Designing an antibody against ribosomal protein bL12

A tryptophan sits in one of the helices of our target, with a leucine on one side of it in the sequence and a histidine on the other. Its broad ring is the landmark of the site we are looking at. The target is a protein containing the C-terminal domain of the large ribosomal subunit protein bL12, and the binder is an antibody Fv. Every structure and outcome here is a computed prediction, and none has been tested in the laboratory.

The target sequence: MEGEYFALVCDGVPILVVLTDTGPNLLEAVKVVSRHTGLSLWHSKLLLGDLPATLLDDVTGDRAERLITDLRTVGAAAEIRYR

The starting antibody: VH: EVKLEESGGGLVQPGGSMKLSCAASGFTFSNYEMDWVRQSPEKGLEWVAEILQKSVNYAIHYAESVKGRFTVSRDDSKSSVYLQMNSLRAEDTGIYYCSGVDGPYWGQGTLVTVSA VL: QVVLTQSPGIMSASPGEKVTITCSASSSVDFMYWFQQKPGTSPKLWIYSTSDLASGVPARFRGSGSGTSYSLTISRMEAEDAATYYCQQHDKFIRTFGGGTKLEIK

Residues are numbered sequentially along each chain, without an antibody numbering scheme. The tryptophan is target W42. At the start, the heavy chain covers the target loop from G38 to S40 and reaches H43. The light chain meets W42 and a helical surface that includes L27, V30, K31, L41 and K45. Each candidate is made from the best design so far and compared with it.

Candidate 1. We begin with light-chain F31D in CDR-L1. The phenylalanine rests against target L27, V30, K31 and L41. This candidate ranks far lower, and we keep the starting design. No reliable pose emerges, so we have no new contacts to inspect. The likely trouble is that a short, charged aspartate cannot stand in for a ring on a surface made of aliphatic side chains and the stem of a lysine.

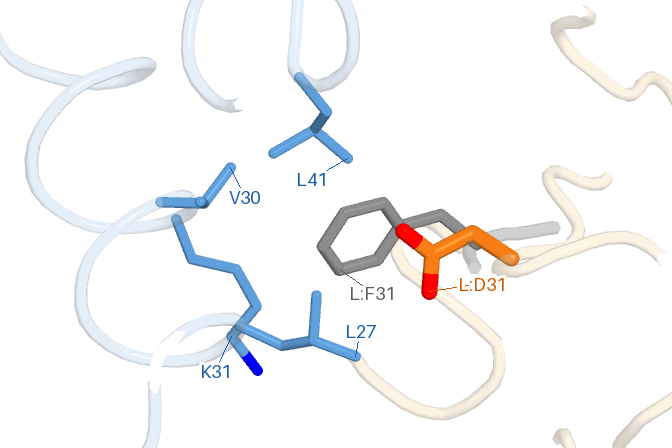
Light-chain F31D is overlaid on the earlier pose beside target L27, V30, K31 and L41, with the old side chain gray, the new one orange and the target's residues blue. The close-ups each come from a single predicted structure, whose polar contacts are dashed; the discussion ignores those that don't recur across predictions.

Candidate 2. Next come heavy-chain Q53V, light-chain D30G and light-chain Y33Q together. Heavy-chain Q53, in CDR-H2, hydrogen bonds to the backbone of target T37 and touches L39. In CDR-L1, D30 forms a salt bridge with target K45, and Y33 lies against target L41. The combination ranks far lower and is dropped. The model cannot place this antibody with confidence. Giving up a hydrogen bond, a charge pair and an aromatic contact at once may be too much, but we cannot apportion the blame.

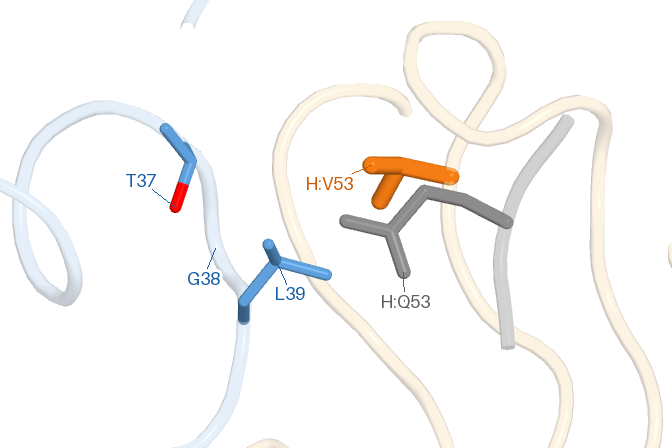
Heavy-chain Q53V is shown with target T37, G38 and L39.

Candidate 3. Light-chain R95M changes a CDR-L3 arginine that only grazes target S40. The ranking is about the same, so the arginine stays. Methionine makes no lasting contact with the target, and heavy-chain V101 comes away from target L39. Neither contact seems to have been contributing much.

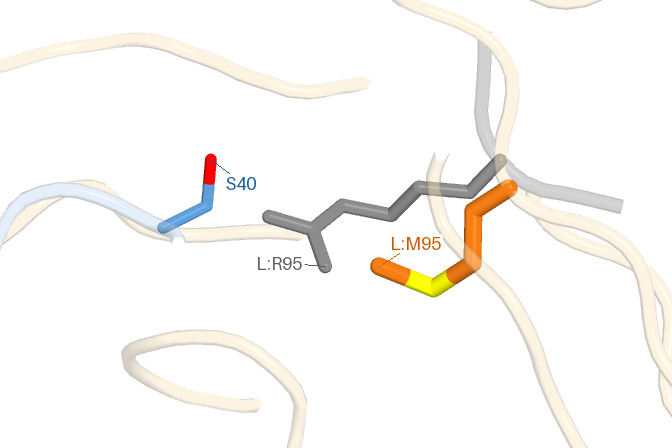
Light-chain R95M is shown with target S40.

Candidate 4. Also in CDR-L3, light-chain D91S replaces an aspartate that just brushes target W42. This one ranks far higher and becomes the best design so far. The serine settles against the tryptophan. Elsewhere, the framework residue light-chain Y48 gains a hydrogen bond to target S34 and contact with L41, while heavy-chain V101 loses contact with target L39. A small, neutral side chain probably sits more easily beside the ring than a carboxylate that needs water around it, and that may let the light chain seat itself better.

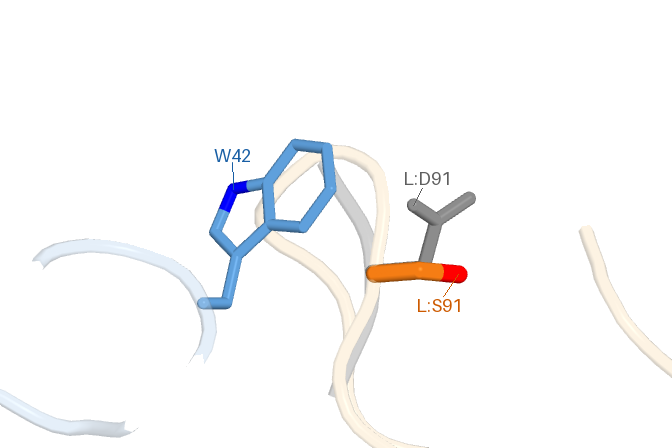
Light-chain D91S is shown with target W42.

Candidate 5. Now we combine heavy-chain N31Q, light-chain S49I and light-chain F93L. Heavy-chain N31, in CDR-H1, is only loosely in touch with target T37, G38 and R63. Light-chain S49, in CDR-L2, lies against target K31, and light-chain F93, in CDR-L3, against target H43 and L46. Together they rank far lower, and none is kept. Yet each new residue finds a partner: the glutamine hydrogen bonds to target R63, the isoleucine touches L27, K31 and L41, and the leucine touches W42. Meanwhile, light-chain F31 loses target V30 and K31, and light-chain D30 loses target L27. Crowding of CDR-L1 by the isoleucine is plausible, though this candidate cannot isolate it.

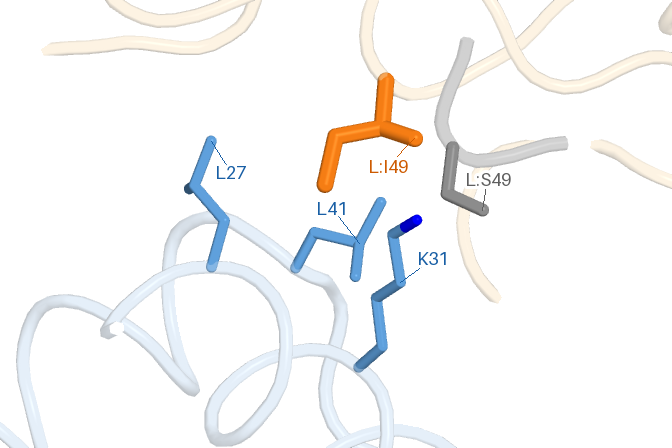
Light-chain S49I is shown with target L27, K31 and L41.

Candidate 6. Light-chain S49L changes only that serine against target K31. The candidate ranks lower, and we set it aside. Leucine reaches both target K31 and L41, but light-chain F31 again loses V30 and K31, now touching W42, and light-chain D30 again loses L27. Light-chain D52 also ends up near target E28, a like charge. The added bulk appears to gain its own contacts by displacing its neighbours.

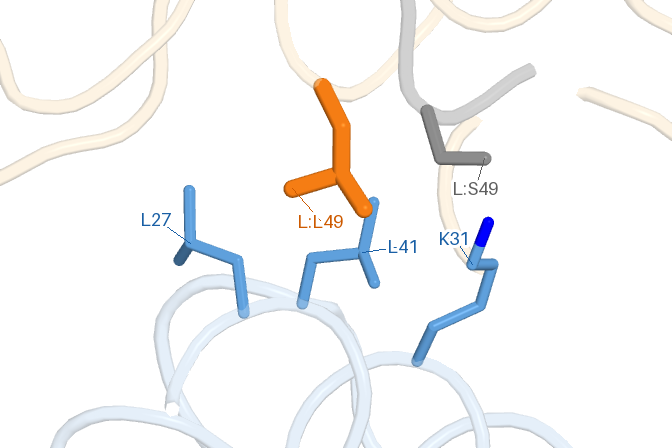
Light-chain S49L is shown with target L27, K31 and L41.

Candidate 7. With light-chain S49W, the same serine on target K31 becomes the largest side chain of all. The result ranks far lower, so serine remains. The new ring lies on target L27 and L41, and the same CDR-L1 contacts disappear. That pattern is shared by isoleucine, leucine and tryptophan, which suggests that a large residue here competes with light-chain F31 for its patch.

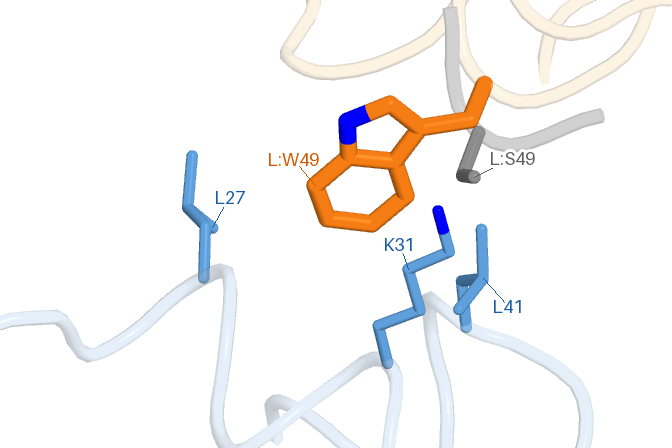
Light-chain S49W is shown with target L27, K31 and L41.

Candidate 8. Light-chain F93H swaps the ring lying on target H43 and L46 for a smaller, polar one. The ranking hardly moves, and the mutation is not carried forward. Histidine keeps the contact with target H43 and lets go of L46. Apparently this position does not depend on a strongly hydrophobic side chain.

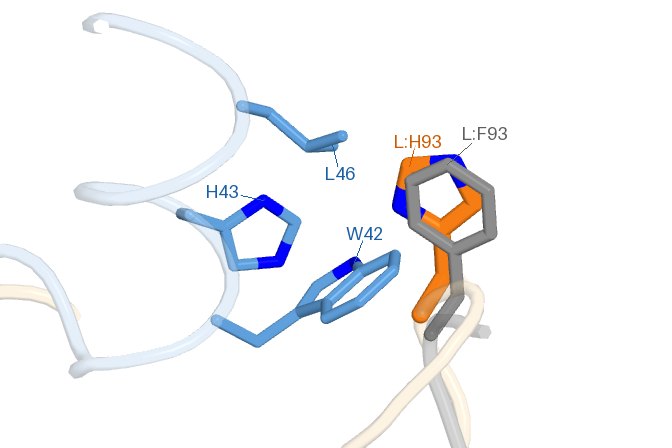
Light-chain F93H is shown with target W42, H43 and L46.

Candidate 9. Here we have heavy-chain N31E, light-chain D30R and light-chain F31Y. The asparagine skims target T37, G38 and R63. The aspartate touches target L27 and pairs with K45, and the phenylalanine covers L27, V30, K31 and L41. This set ranks far lower and is discarded. There is no trustworthy pose to read. Arginine would face the positive charge of target K45, and tyrosine would bring a hydroxyl to a largely nonpolar patch. Either could hurt, and we cannot judge the glutamate separately.

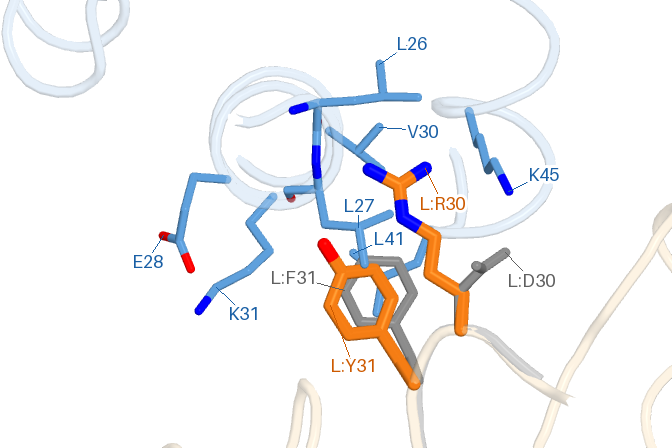
Light-chain F31Y and D30R are overlaid on the earlier pose with target L26, L27, E28, V30, K31, L41 and K45.

Candidate 10. This candidate carries heavy-chain N31V, heavy-chain E50D and light-chain Y33F. Heavy-chain N31 has its faint contacts with target T37, G38 and R63. Heavy-chain E50, in CDR-H2, hydrogen bonds to target H43, and light-chain Y33 rests on target L41. It ranks lower, leaving the best design so far unchanged. The valine just brushes target T37 and G38, and the phenylalanine still covers L41. The shorter aspartate scarcely reaches target H43, which bonds to heavy-chain E33 instead and loses its contact with light-chain F93. That rearrangement around the histidine is a reasonable suspect, although the mutations are not separated.

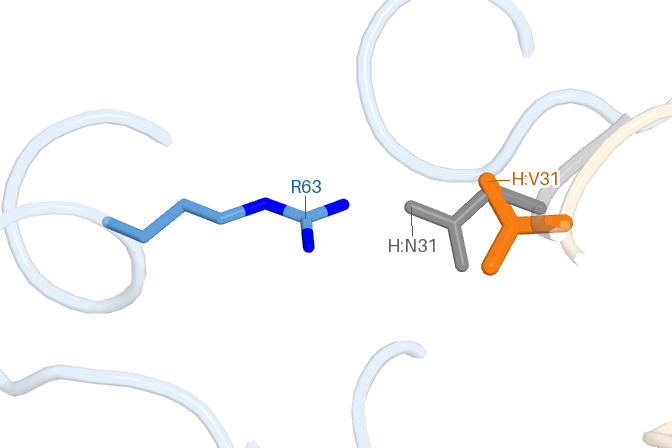
Heavy-chain N31V is shown with target R63.

Candidate 11. Heavy-chain Q53I replaces the glutamine that bonds to the backbone of target T37 and touches L39. We get about the same ranking and keep the glutamine. Isoleucine holds on to target L39 but has no polar group for the hydrogen bond. That bond therefore looks dispensable, which hints that the light-chain mutations mattered more in candidate 2.

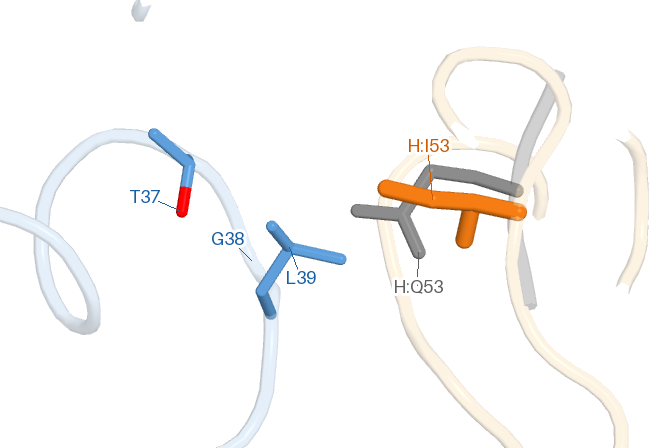
Heavy-chain Q53I is shown with target T37, G38 and L39.

Candidate 12. Light-chain F31L puts an aliphatic side chain in place of the ring on target L27, V30, K31 and L41. It ranks far lower, so the phenylalanine stays. Leucine reaches target L27 and L41 but misses V30 and K31. Light-chain D30 also loses its packing against target L27 and K45, and light-chain Y48 its hydrogen bond to S34. Being hydrophobic is evidently not enough. With aspartate, leucine and the combination containing tyrosine all far behind, the patch seems to suit a broad, wholly nonpolar ring.

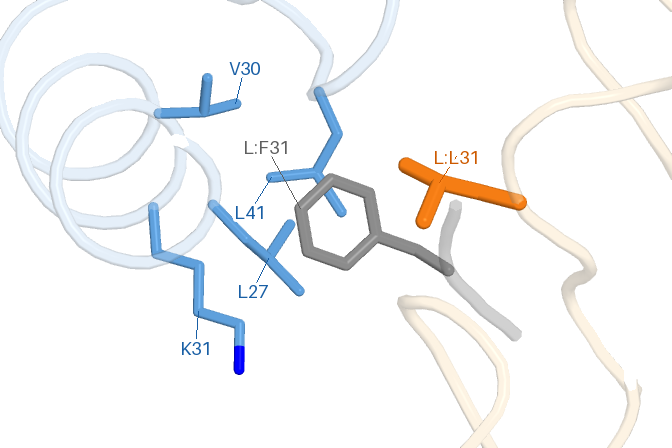
Light-chain F31L is shown with target L27, V30, K31 and L41.

Candidate 13. In CDR-L2, light-chain D52G removes an aspartate that forms a salt bridge with target K31. This candidate ranks lower and is not kept. Glycine has no stable contact with the target, and the other contacts hold. The simplest reading is that the charge pair is useful, though a more flexible loop could also play a part.

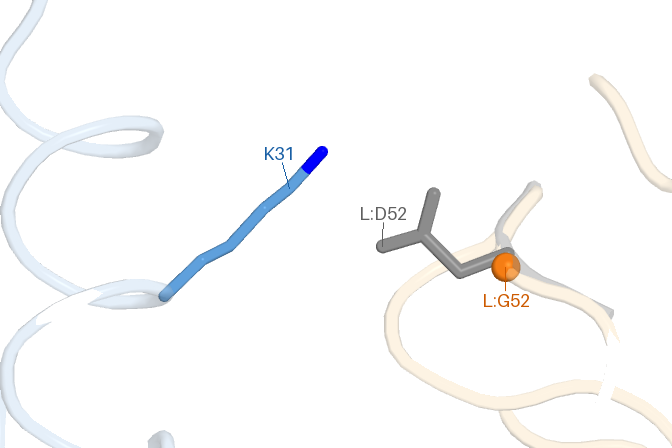
Light-chain D52G is shown with target K31.

Candidate 14. Heavy-chain Q53F puts a ring where glutamine meets the backbone of target T37 and the side chain of L39. The ranking is essentially level, and glutamine remains. Phenylalanine lies against target G38 and L39, without the hydrogen bond. Since amide, branched and aromatic side chains fare alike as single changes, this position probably has room to spare.

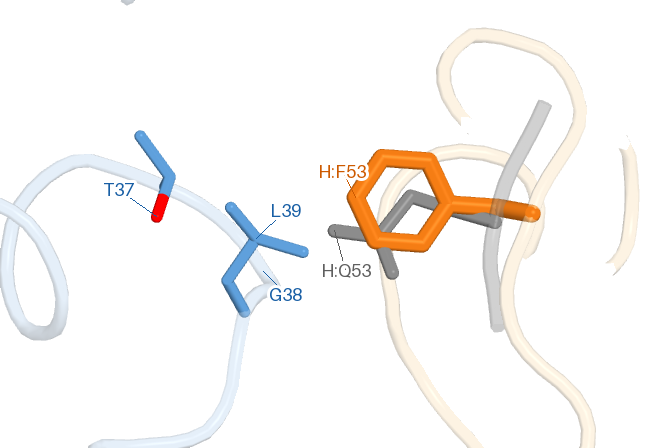
Heavy-chain Q53F is shown with target T37, G38 and L39.

Candidate 15. Light-chain F93N exchanges the phenylalanine on target H43 and L46 for a small amide. It ranks higher and, with light-chain D91S already in place, is now the best design so far. Asparagine gives up those contacts and hydrogen bonds to target W42. This bond may be worth more than the lost packing. That would fit the histidine variant, which is polar too but makes no such bond and brings no gain.

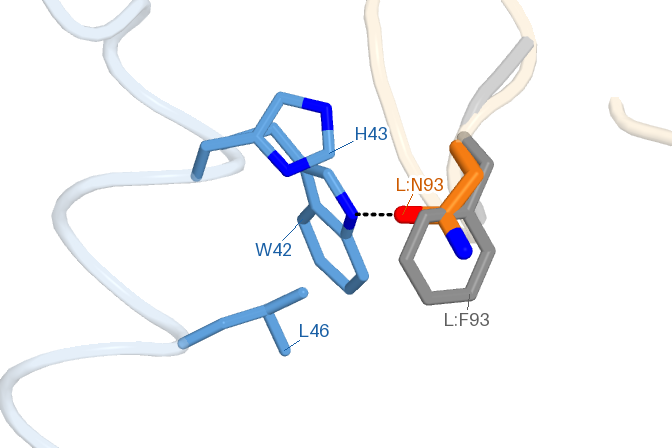
Light-chain F93N is shown with target W42, H43 and L46.

Candidate 16. Heavy-chain N31F enlarges the asparagine that lightly touches target T37, G38 and R63. The candidate ranks about the same, and we leave it behind. The ring makes fuller contact with all of those residues, but heavy-chain E33 loses its backbone hydrogen bond with target G38. The gain and the loss may simply cancel.

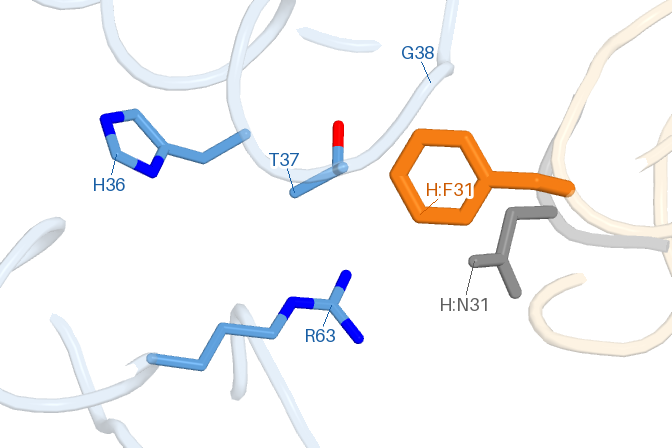
Heavy-chain N31F is shown with target H36, T37, G38 and R63.

Candidate 17. We combine heavy-chain N31E, heavy-chain P104K and light-chain S49G. The asparagine sits loosely by target T37, G38 and R63, the CDR-H3 proline has no persistent target contact, and the serine lies on target K31. The combination ranks higher, and all three mutations are kept. Glutamate forms a salt bridge with target R63, glycine hydrogen bonds through its backbone to target K31, and the new lysine makes no lasting target contact. Heavy-chain Q53 leaves target T37 and L39 to bond with the backbone of G38, while heavy-chain E33 loses its own backbone bond there. Both the charge pair and the small residue beside CDR-L1 make chemical sense, but no mutation can take the credit alone. The same glutamate appears in candidate 9, so its companions clearly matter.

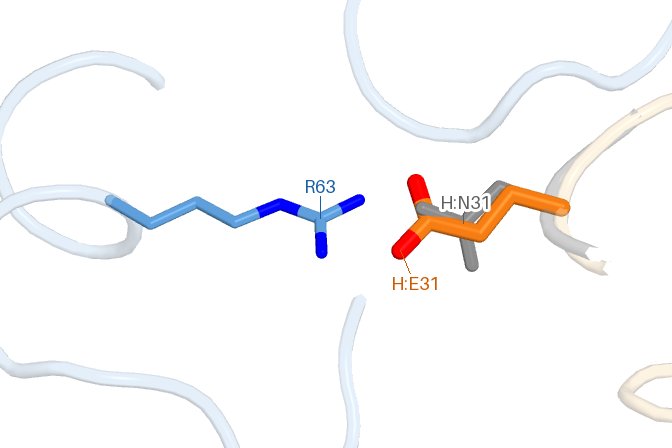
Heavy-chain N31E is shown with target R63.

Candidate 17 is the best design overall. It carries heavy-chain N31E and P104K with light-chain S49G, D91S and F93N. It ranks far higher than the start, and its interface is predicted with confidence.

The final antibody: VH: EVKLEESGGGLVQPGGSMKLSCAASGFTFSEYEMDWVRQSPEKGLEWVAEILQKSVNYAIHYAESVKGRFTVSRDDSKSSVYLQMNSLRAEDTGIYYCSGVDGKYWGQGTLVTVSA VL: QVVLTQSPGIMSASPGEKVTITCSASSSVDFMYWFQQKPGTSPKLWIYGTSDLASGVPARFRGSGSGTSYSLTISRMEAEDAATYYCQQHSKNIRTFGGGTKLEIK

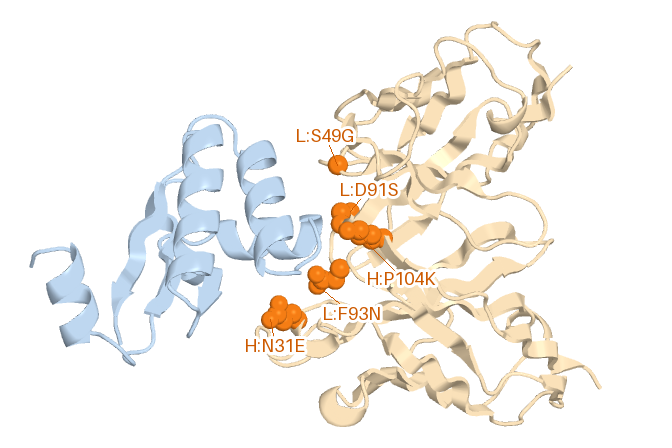
The whole final complex is shown with the target pale blue, the binder pale orange and the side chains that differ from the start as orange spheres.

So what does this target want from a binder? Around target W42, the predictions favor small, neutral, polar side chains: serine at light-chain 91 to sit against the ring, and asparagine at light-chain 93 to make a hydrogen bond. On target L27, V30, K31 and L41, they favor phenylalanine at light-chain 31, with light-chain Y33 and Y48 also covering L41 and a small residue at light-chain 49.

They also favor acidic partners for the target's positive charges. The evidence is most direct for light-chain D52 with target K31, while light-chain D30 with K45 and heavy-chain E31 with R63 are supported only by combined mutations. Across target S40, L41 and H43, the modelled hydrogen bonds from heavy-chain E33, E50 and D102 and light-chain H90 are present in both the starting and final designs, though none is tested alone. Heavy-chain 53 appears tolerant, and extra packing there or at heavy-chain 31 brings no predicted gain.

The predictions argue against replacing the phenylalanine at light-chain 31, adding bulk at light-chain 49, stripping the acid from light-chain 52, or leaving an aspartate at light-chain 91 beside the tryptophan.